# Designing a nanobody against a bacterial Fe-S metabolism protein

The target is a bacterial Fe-S metabolism associated domain-containing protein.

Target sequence: MSKIEKWRDEFSFLEGNDRLMYIIDLAKNKTSLPVELRTEDRLVKGCMSQIWIDVGLVEDIVRVYYDSDAMITKGITSVICDCFSDISLSEALAITRDDLNQLGIKELLTAQRRNGLSSLIGNIQTRLQRL

Starting nanobody, numbered sequentially rather than by an antibody scheme: QVQLQESGGGLVQPGGSLRLSCAASGSFFSILATGWYRQDPGKGRELVALIFSSGRTKYAGSVKGRFTISRDNAKNTVYLEMSSLKPEDTAVYYCNADAYSARDEIFYFWGQGTQVTVSS

This is the structural model for those sequences.
Amino acid sequence: MSKIEKWRDEFSFLEGNDRLMYIIDLAKNKTSLPVELRTEDRLVKGCMSQIWIDVGLVEDIVRVYYDSDAMITKGITSVICDCFSDISLSEALAITRDDLNQLGIKELLTAQRRNGLSSLIGNIQTRLQRL
Amino acid sequence: QVQLQESGGGLVQPGGSLRLSCAASGSFFSILATGWYRQDPGKGRELVALIFSSGRTKYAGSVKGRFTISRDNAKNTVYLEMSSLKPEDTAVYYCNADAYSARDEIFYFWGQGTQVTVSS
């Protein structure tokens, strides 16, 4: 079962506020990224909250590093980053916005947060292309 | 490394009861959610029950009122109490846990599965 399928199954199993509650739980349980790694070059542009992203490869497997200063944003970022994580670069590059739309997260967000979500996904995809 | 071990499956008559256990061992920082999935041969896995770190629970409509998911944190074990079992509940049952690692990575851990057969 892929990570996208796993998240889709969990979020489709949850309805309405239960999705937001789990997103908050993800954020509450995340360890903060060390402050020295929260650099300007990792900051996602076009987001109301601060989001730091970096990607790398370990033995051809994608690793995504992230944090955020806002609780809901941090949780959403965790889910999106996980979808790209621990898979090959070619698999990660094949992930589309339509694949991520199946998660049902977009519908939980205000219009401004939807723009931020789009910026986050684009930032990850651009970084993957540079690897 | 985390390992999940399911137990408690077996053959039971319709209307019977079983208790499944999912014991977690190894190193992890926090379990975010634990779920029970079931799978018939040739089909995808179906999520039937989920328990969050907060203690909140959710159930599939097909098992609501008959199944109860619970957690014993001291034993790192999640249970699925199944009652009023029906032939349609026949499946391999898998537990799955979402957890953060020490490096703040989300991991998914699957057990090997335990067979539940409801038949006269």
């Amino acid at each position: 079962m892929s990570k996208i399928e796993k998240w889709r199954d969990e979020f489709s199993f949850l309805e309405g506020n239960d999705r937001l509650m789990y997103i908050i739980d993800l954020a509450k349980n995340k360890t903060s990224l060390p402050v020295e790694l929260r650099t300007e070059d990792r900051l996602v542009k076009g987001c109301m909250s601060q989001i730091w992203i970096d990607v790398g490869l370990v033995e051809d497997i994608v690793r995504v590093y992230y944090d955020s200063d806002a609780m809901i944003t941090k949780g959403i970022t965790s889910v999106i980053c996980d979808c790209f994580s621990d898979i090959s670069l070619s698999e990660a590059l094949a992930i589309t916005r339509d694949d991520l739309n199946q998660l049902g997260i977009k519908e939980l967000l205000t219009a401004q947060r939807r723009n931020g979500l789009s910026s986050l996904i684009g930032n990850i995809q651009t970084r993957l292309q540079r690897l | 490394q985390v390992q999940l071990q399911e137990s408690g499956g077996g053959l039971v008559q319709p209307g019977g009861s079983l208790r499944l256990s999912c014991a977690a061992s190894g190193s992890f920082f926090s379990i975010l959610a634990t779920g029970w999935y079931r799978q018939d041969p040739g089909k995808g896995r179906e999520l039937v029950a989920l328990i969050f770190s907060s203690g909140r629970t959710k159930y599939a409509g097909s098992v609501k009122g008959r199944f109860t998911i619970s957690r014993d944190n001291a034993k790192n074990t999640v249970y699925l109490e199944m009652s009023s079992l029906k032939p349609e509940d026949t499946a391999v049952y898998y537990c799955n846990a979402d957890a953060y690692s020490a490096r703040d990575e989300i991991f998914y851990f699957w057990g090997q599965g335990t067979q539940v057969t409801v038949s006269s």

All structures and binding changes described here are computed predictions, not measurements.

## The far end of CDR3

Does Phe107Lys compromise binding? No, it is predicted to strengthen it. The binder's Phe107 has no steady contact with the target, whereas lysine forms a salt bridge with Asp86 in a target loop. That aspartate also lies near the binder's Glu105, so a positive charge may ease their repulsion as well. This variant becomes the running best.

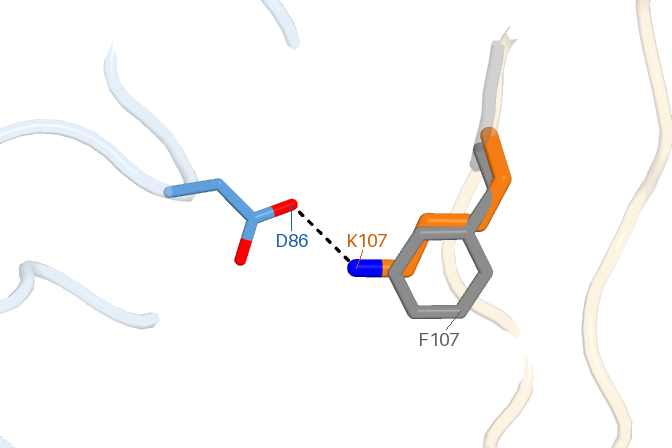
Phe107Lys beside target Asp86, with the old side chain in gray, the new one in orange and target residues in blue. Each close-up shows one of several predicted models, with close polar atoms joined by dashes; the text goes by what most predictions agree on, which may be fewer bonds.

What happens to binding if Ile106Phe is introduced next door? Predicted binding drops sharply. The binder's Ile106 rests against target Trp7 and Asp82, both in helices. With phenylalanine, the nanobody adopts a different pose, and the ring meets target Gly56, Leu57 and Val58 instead. The original site may suit a compact, branched side chain better than a broad ring. Ile106 stays.

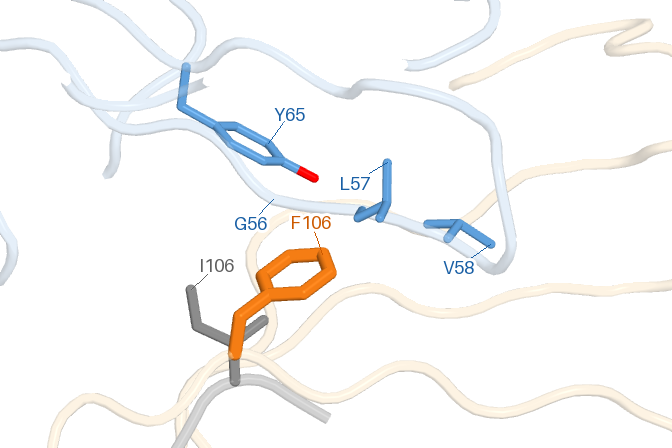
Ile106Phe with target Gly56, Leu57, Val58 and Tyr65, the old binder laid onto the variant's pose.

Does the Tyr108Asn variant retain, exceed or fall short of the binding of the running best? It falls short in the prediction. The binder's Tyr108 lies against target Lys3, Lys6 and Asp82 and hydrogen bonds to Trp7 and Asp82. Asparagine is polar too, but probably too short to reach these partners, and it makes no lasting contact. The pose shifts, pulling binder Leu32 off target Leu26 and Asn29, and binder Arg56 off target Met21. Tyr108 is kept.

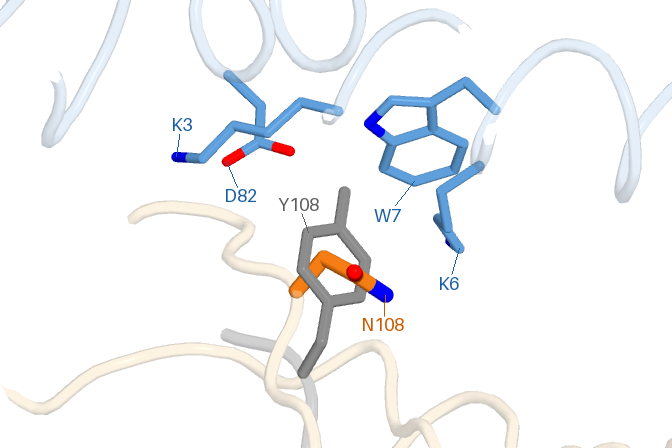
Tyr108Asn with target Lys3, Lys6, Trp7 and Asp82.

## Across the three binding loops

Is Arg56His, in CDR2, good or bad for binding? Neither, as predicted binding is about the same. Arginine forms a salt bridge with target Asp18 and touches Met21. Histidine keeps the Met21 contact and offers Asp18 a hydrogen bond instead. Nearby, binder Leu50, Phe52 and Ser53 gain contacts with target Leu14, Met21 and Asp25, respectively. The result suggests that this salt bridge is replaceable, but the mutation is not carried forward.

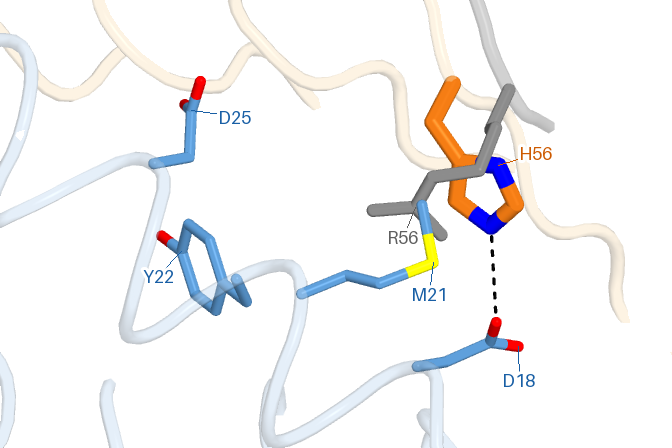
Arg56His with target Asp18, Met21, Tyr22 and Asp25.

Does Phe29Ser, in CDR1, compromise binding? Yes, predicted binding is much weaker, and the nanobody takes a different pose. Neither side chain touches the target steadily, so direct contacts do not explain the loss. Phenylalanine may support the shape of the loop from within the binder, a job that small, polar serine could not do. Phe29 stays.

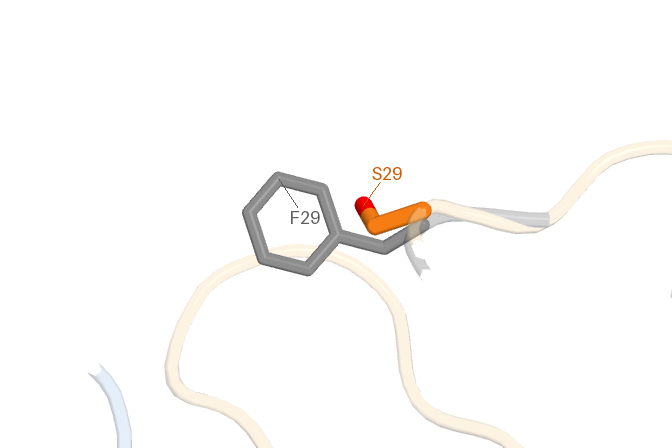
Phe29Ser, with the old binder laid onto the variant's pose and no target residue close enough to draw.

What happens to binding with Asp98Tyr in CDR3? It is expected to fall steeply. The binder's Asp98 forms a salt bridge with target Lys6 and a hydrogen bond with Tyr22, although it also sits near the like-charged Glu10. With tyrosine, the complex cannot be modelled with confidence, so its new contacts are unknown. Losing the charge that pairs with Lys6 is a plausible cause, and the added bulk may contribute. Asp98 is kept.

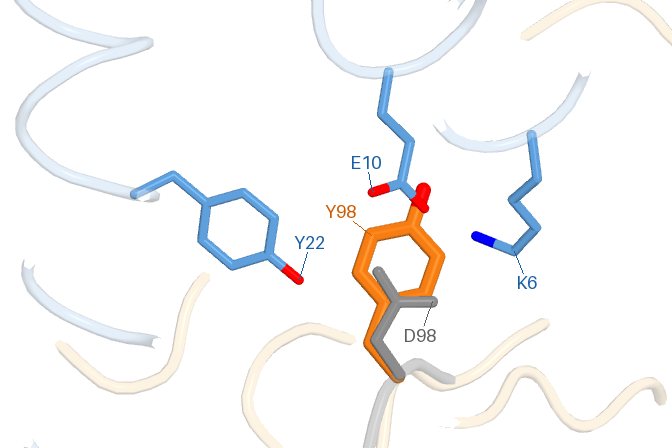
Asp98Tyr laid onto the earlier design's pose, with target Lys6, Glu10 and Tyr22.

Does Ser54Phe, in CDR2, leave binding above, below or level with the running best? Above it, according to the prediction. Serine makes no steady contact, while phenylalanine settles against target Met21, Tyr22 and Asp25. The ring probably helps by covering the methionine and tyrosine, which offer a largely nonpolar patch on a helix.

Other contacts adjust too. Binder Tyr37, Leu47 and Leu50 pick up target Met1, Asp9 and Glu10, respectively, while binder Ala33 leaves Tyr22 and Arg56 leaves Met21. Ser54Phe joins Phe107Lys in the running best.

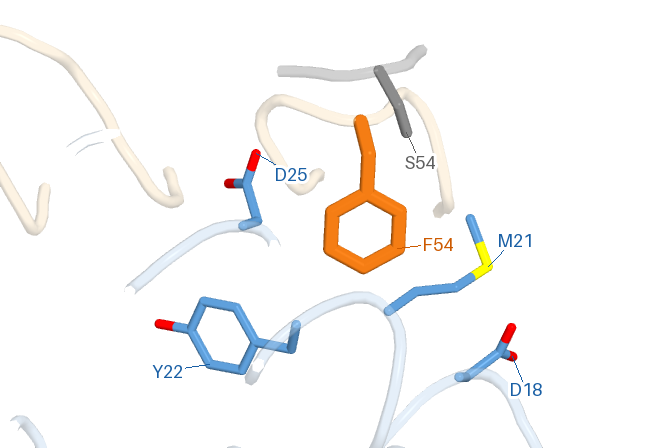
Ser54Phe with target Asp18, Met21, Tyr22 and Asp25.

## CDR3 along the target's helices

Is Tyr108Lys good or bad for binding? Very bad, in the prediction. Tyrosine supplies both a flat packing surface and hydrogen bonds to target Trp7 and Asp82, and with lysine no reliable pose emerges. Although lysine could in principle pair with Asp82, it lacks the ring and would bring positive charge close to target Lys3 and Lys6. The mutation is dropped.

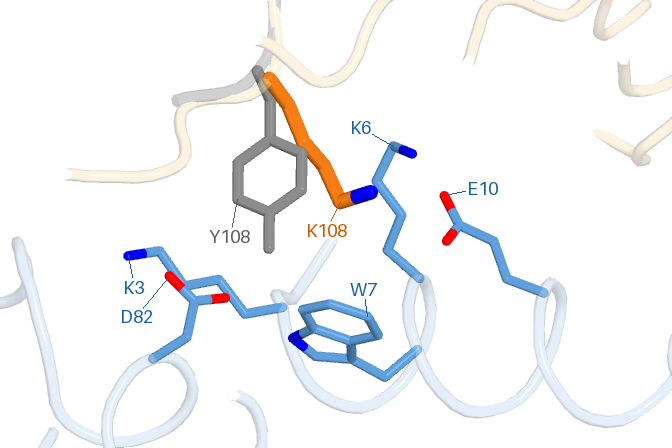
Tyr108Lys laid onto the earlier design's pose, with target Lys3, Lys6, Trp7, Glu10 and Asp82.

Does Tyr100Met compromise binding? No, predicted binding is essentially intact. The binder's Tyr100 touches target Leu26, Asn29 and Lys30 and hydrogen bonds to the backbone of Leu26. Methionine keeps only the Asn29 contact, while binder Asp104 gains a backbone hydrogen bond with target Tyr66. Either that bond compensates or this tyrosine contributes less than its contacts suggest. With no clear gain, Tyr100 stays.

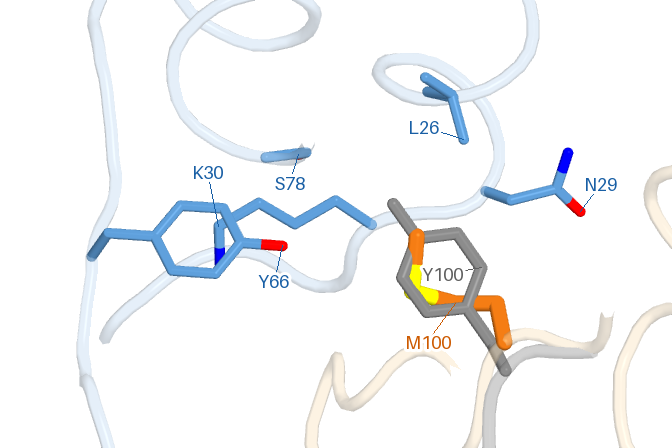
Tyr100Met with target Leu26, Asn29, Lys30, Tyr66 and Ser78.

What happens to binding if Tyr108Glu is introduced? Modelled binding decreases greatly. Glutamate still touches target Lys6 but gives up tyrosine's contacts with Lys3, Trp7 and Asp82, and binder Asn96 loses its hydrogen bond to Lys6. A negative charge might seem suited to the lysines, but Asp82 could repel it. Since neutral, positive and negative replacements all fare worse, the common cause is probably loss of the tyrosine's shape and hydrogen bonding. The running best is unchanged.

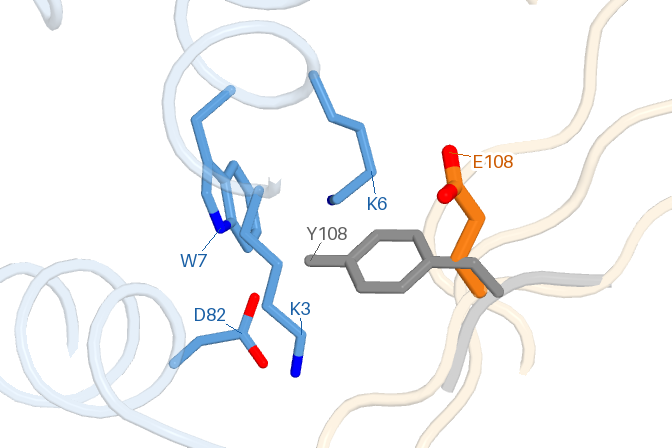
Tyr108Glu with target Lys3, Lys6, Trp7 and Asp82.

Does the Asp98Leu variant retain, exceed or fall short of the binding of the running best? It is predicted to fall far short, with no dependable pose. Leucine would remove the repulsion between the binder's Asp98 and target Glu10, but also the salt bridge with Lys6. As leucine is much closer than tyrosine to aspartate's size, the missing carboxylate is a likelier shared explanation than bulk alone. Asp98 remains.

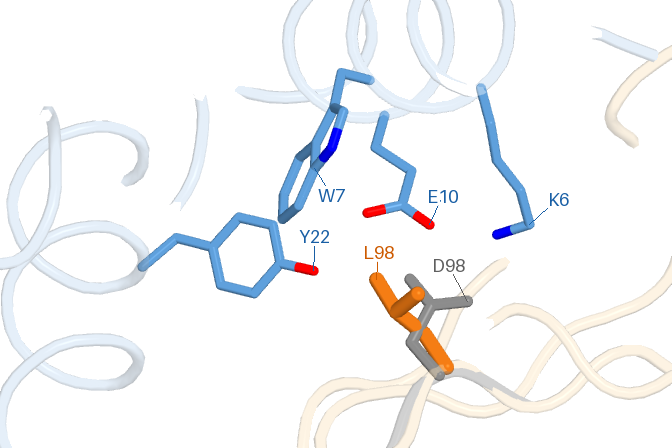
Asp98Leu laid onto the earlier design's pose, with target Lys6, Trp7, Glu10 and Tyr22.

## Contacts around target Asp18, Trp7 and Asn29

Is Arg56Leu good or bad for binding? Good, as predicted binding improves. At this stage the binder's Arg56 both leans on target Asp18 and forms a salt bridge with it, and leucine keeps only the packing. The contacts alone do not explain the gain. Binder Lys58 still pairs with Asp18, which may make arginine's charge redundant, in line with the histidine result. Leucine may also sit well near the newly added Phe54. Arg56Leu is carried into the running best.

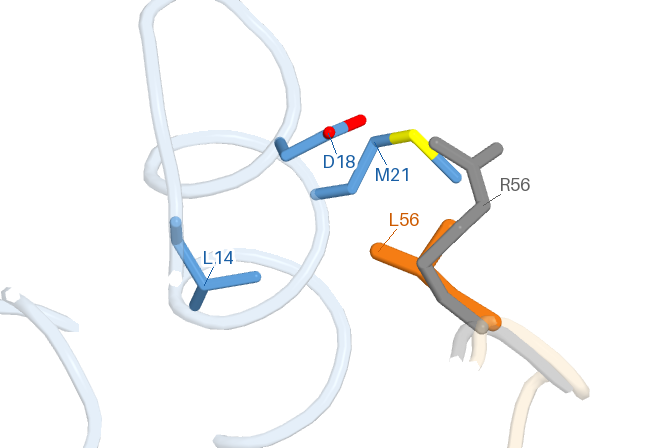
Arg56Leu with target Leu14, Asp18 and Met21.

Does Tyr108Glu compromise binding now that Leu56 is in place? Yes, the predicted loss is again large, and this time the pose itself is uncertain. The change in CDR2 evidently cannot make up for removing tyrosine from its site among target Lys3, Lys6, Trp7 and Asp82. Tyr108 is retained.

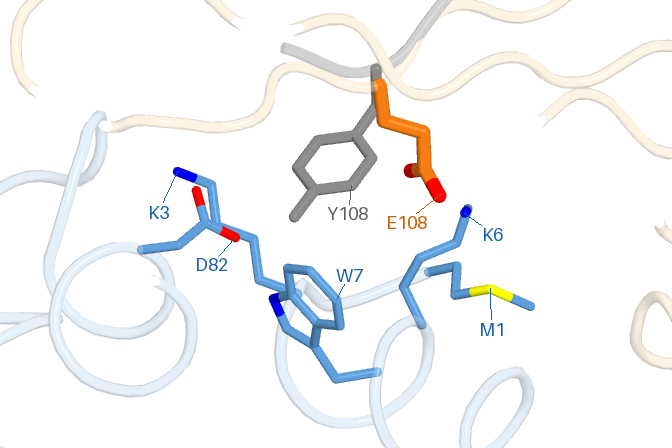
Tyr108Glu laid onto the earlier design's pose, with target Met1, Lys3, Lys6, Trp7 and Asp82.

What happens to binding with Ser30Arg in CDR1? Predicted binding stays put. The binder's Ser30 hydrogen bonds to target Asn29, whereas arginine only grazes that residue. The hydrogen bond therefore seems to contribute little, and the longer, charged side chain finds no new partner. The mutation is not adopted.

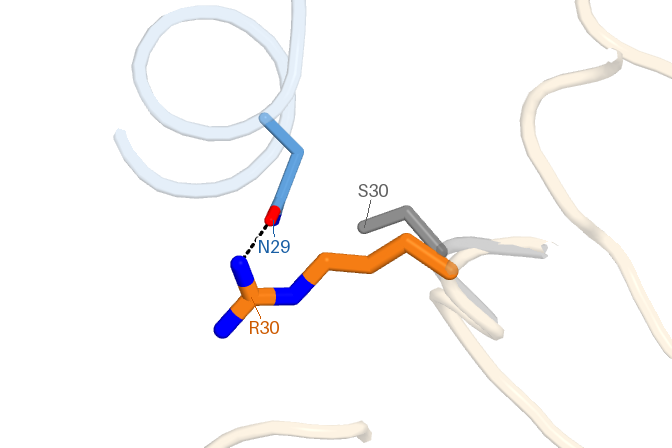
Ser30Arg with target Asn29.

Does Ile106Phe, made in the current running best, retain, exceed or fall short of its binding? It is computed to fall short, though less severely than before. Here phenylalanine keeps isoleucine's contacts with target Trp7 and Asp82 and also reaches Leu26. Binder Ala33 regains target Tyr22, and binder Arg103 moves away from the like-charged target Arg63, but binder Trp110 loses its contact with target Lys6. The ring may fit only by displacing its surroundings, so extra contacts need not mean a better interface. Ile106 stays.

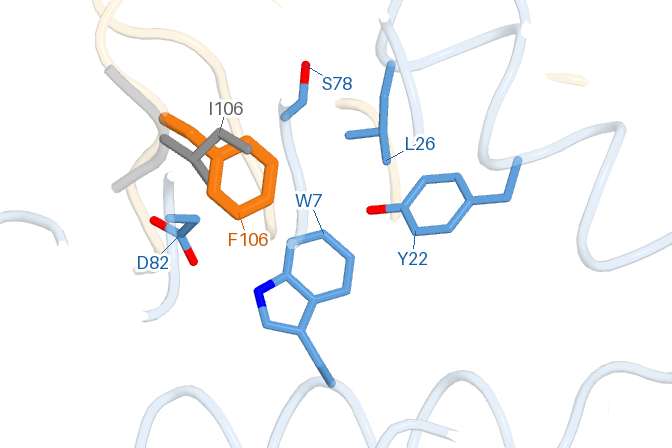
Ile106Phe with target Trp7, Tyr22, Leu26, Ser78 and Asp82.

## What this target wants from a binder

The best design overall carries Phe107Lys, Ser54Phe and Arg56Leu. Its interface is modelled with confidence, and it is predicted to bind far better than the starting nanobody.

Final sequence: QVQLQESGGGLVQPGGSLRLSCAASGSFFSILATGWYRQDPGKGRELVALIFSFGLTKYAGSVKGRFTISRDNAKNTVYLEMSSLKPEDTAVYYCNADAYSARDEIKYFWGQGTQVTVSS

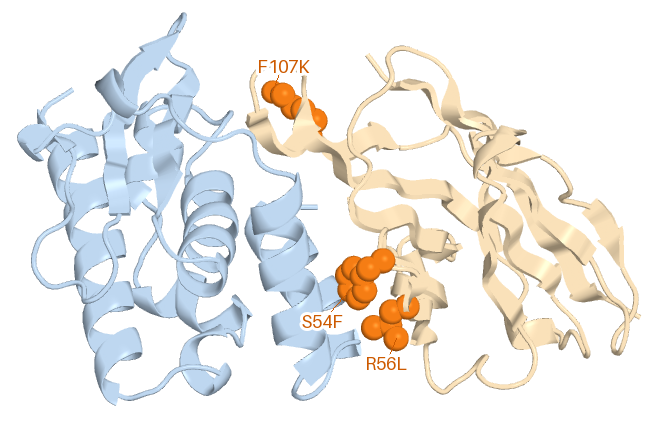
The final complex, with the target in pale blue, the binder in pale orange and the side chains that differ from the start as orange spheres.

The predictions favor a CDR3 anchored by aspartate at position 98, paired with target Lys6, and tyrosine at 108, packed against Lys3 and Lys6 and hydrogen bonded to Trp7 and Asp82. They prefer compact isoleucine at 106 and positively charged lysine at 107, facing target Asp86. In CDR2, they favor an aromatic ring at 54 over target Met21 and Tyr22, and leucine at 56, with binder Lys58 supplying the salt bridge to Asp18.

Binder positions 30 and 100 appear more tolerant, though only one alternative is tested at each. The predictions argue against replacing Tyr108 with a small polar or charged residue, exchanging Asp98 for a hydrophobic one, or enlarging Ile106 to phenylalanine. They also favor keeping Phe29, even though it makes no steady contact with the target.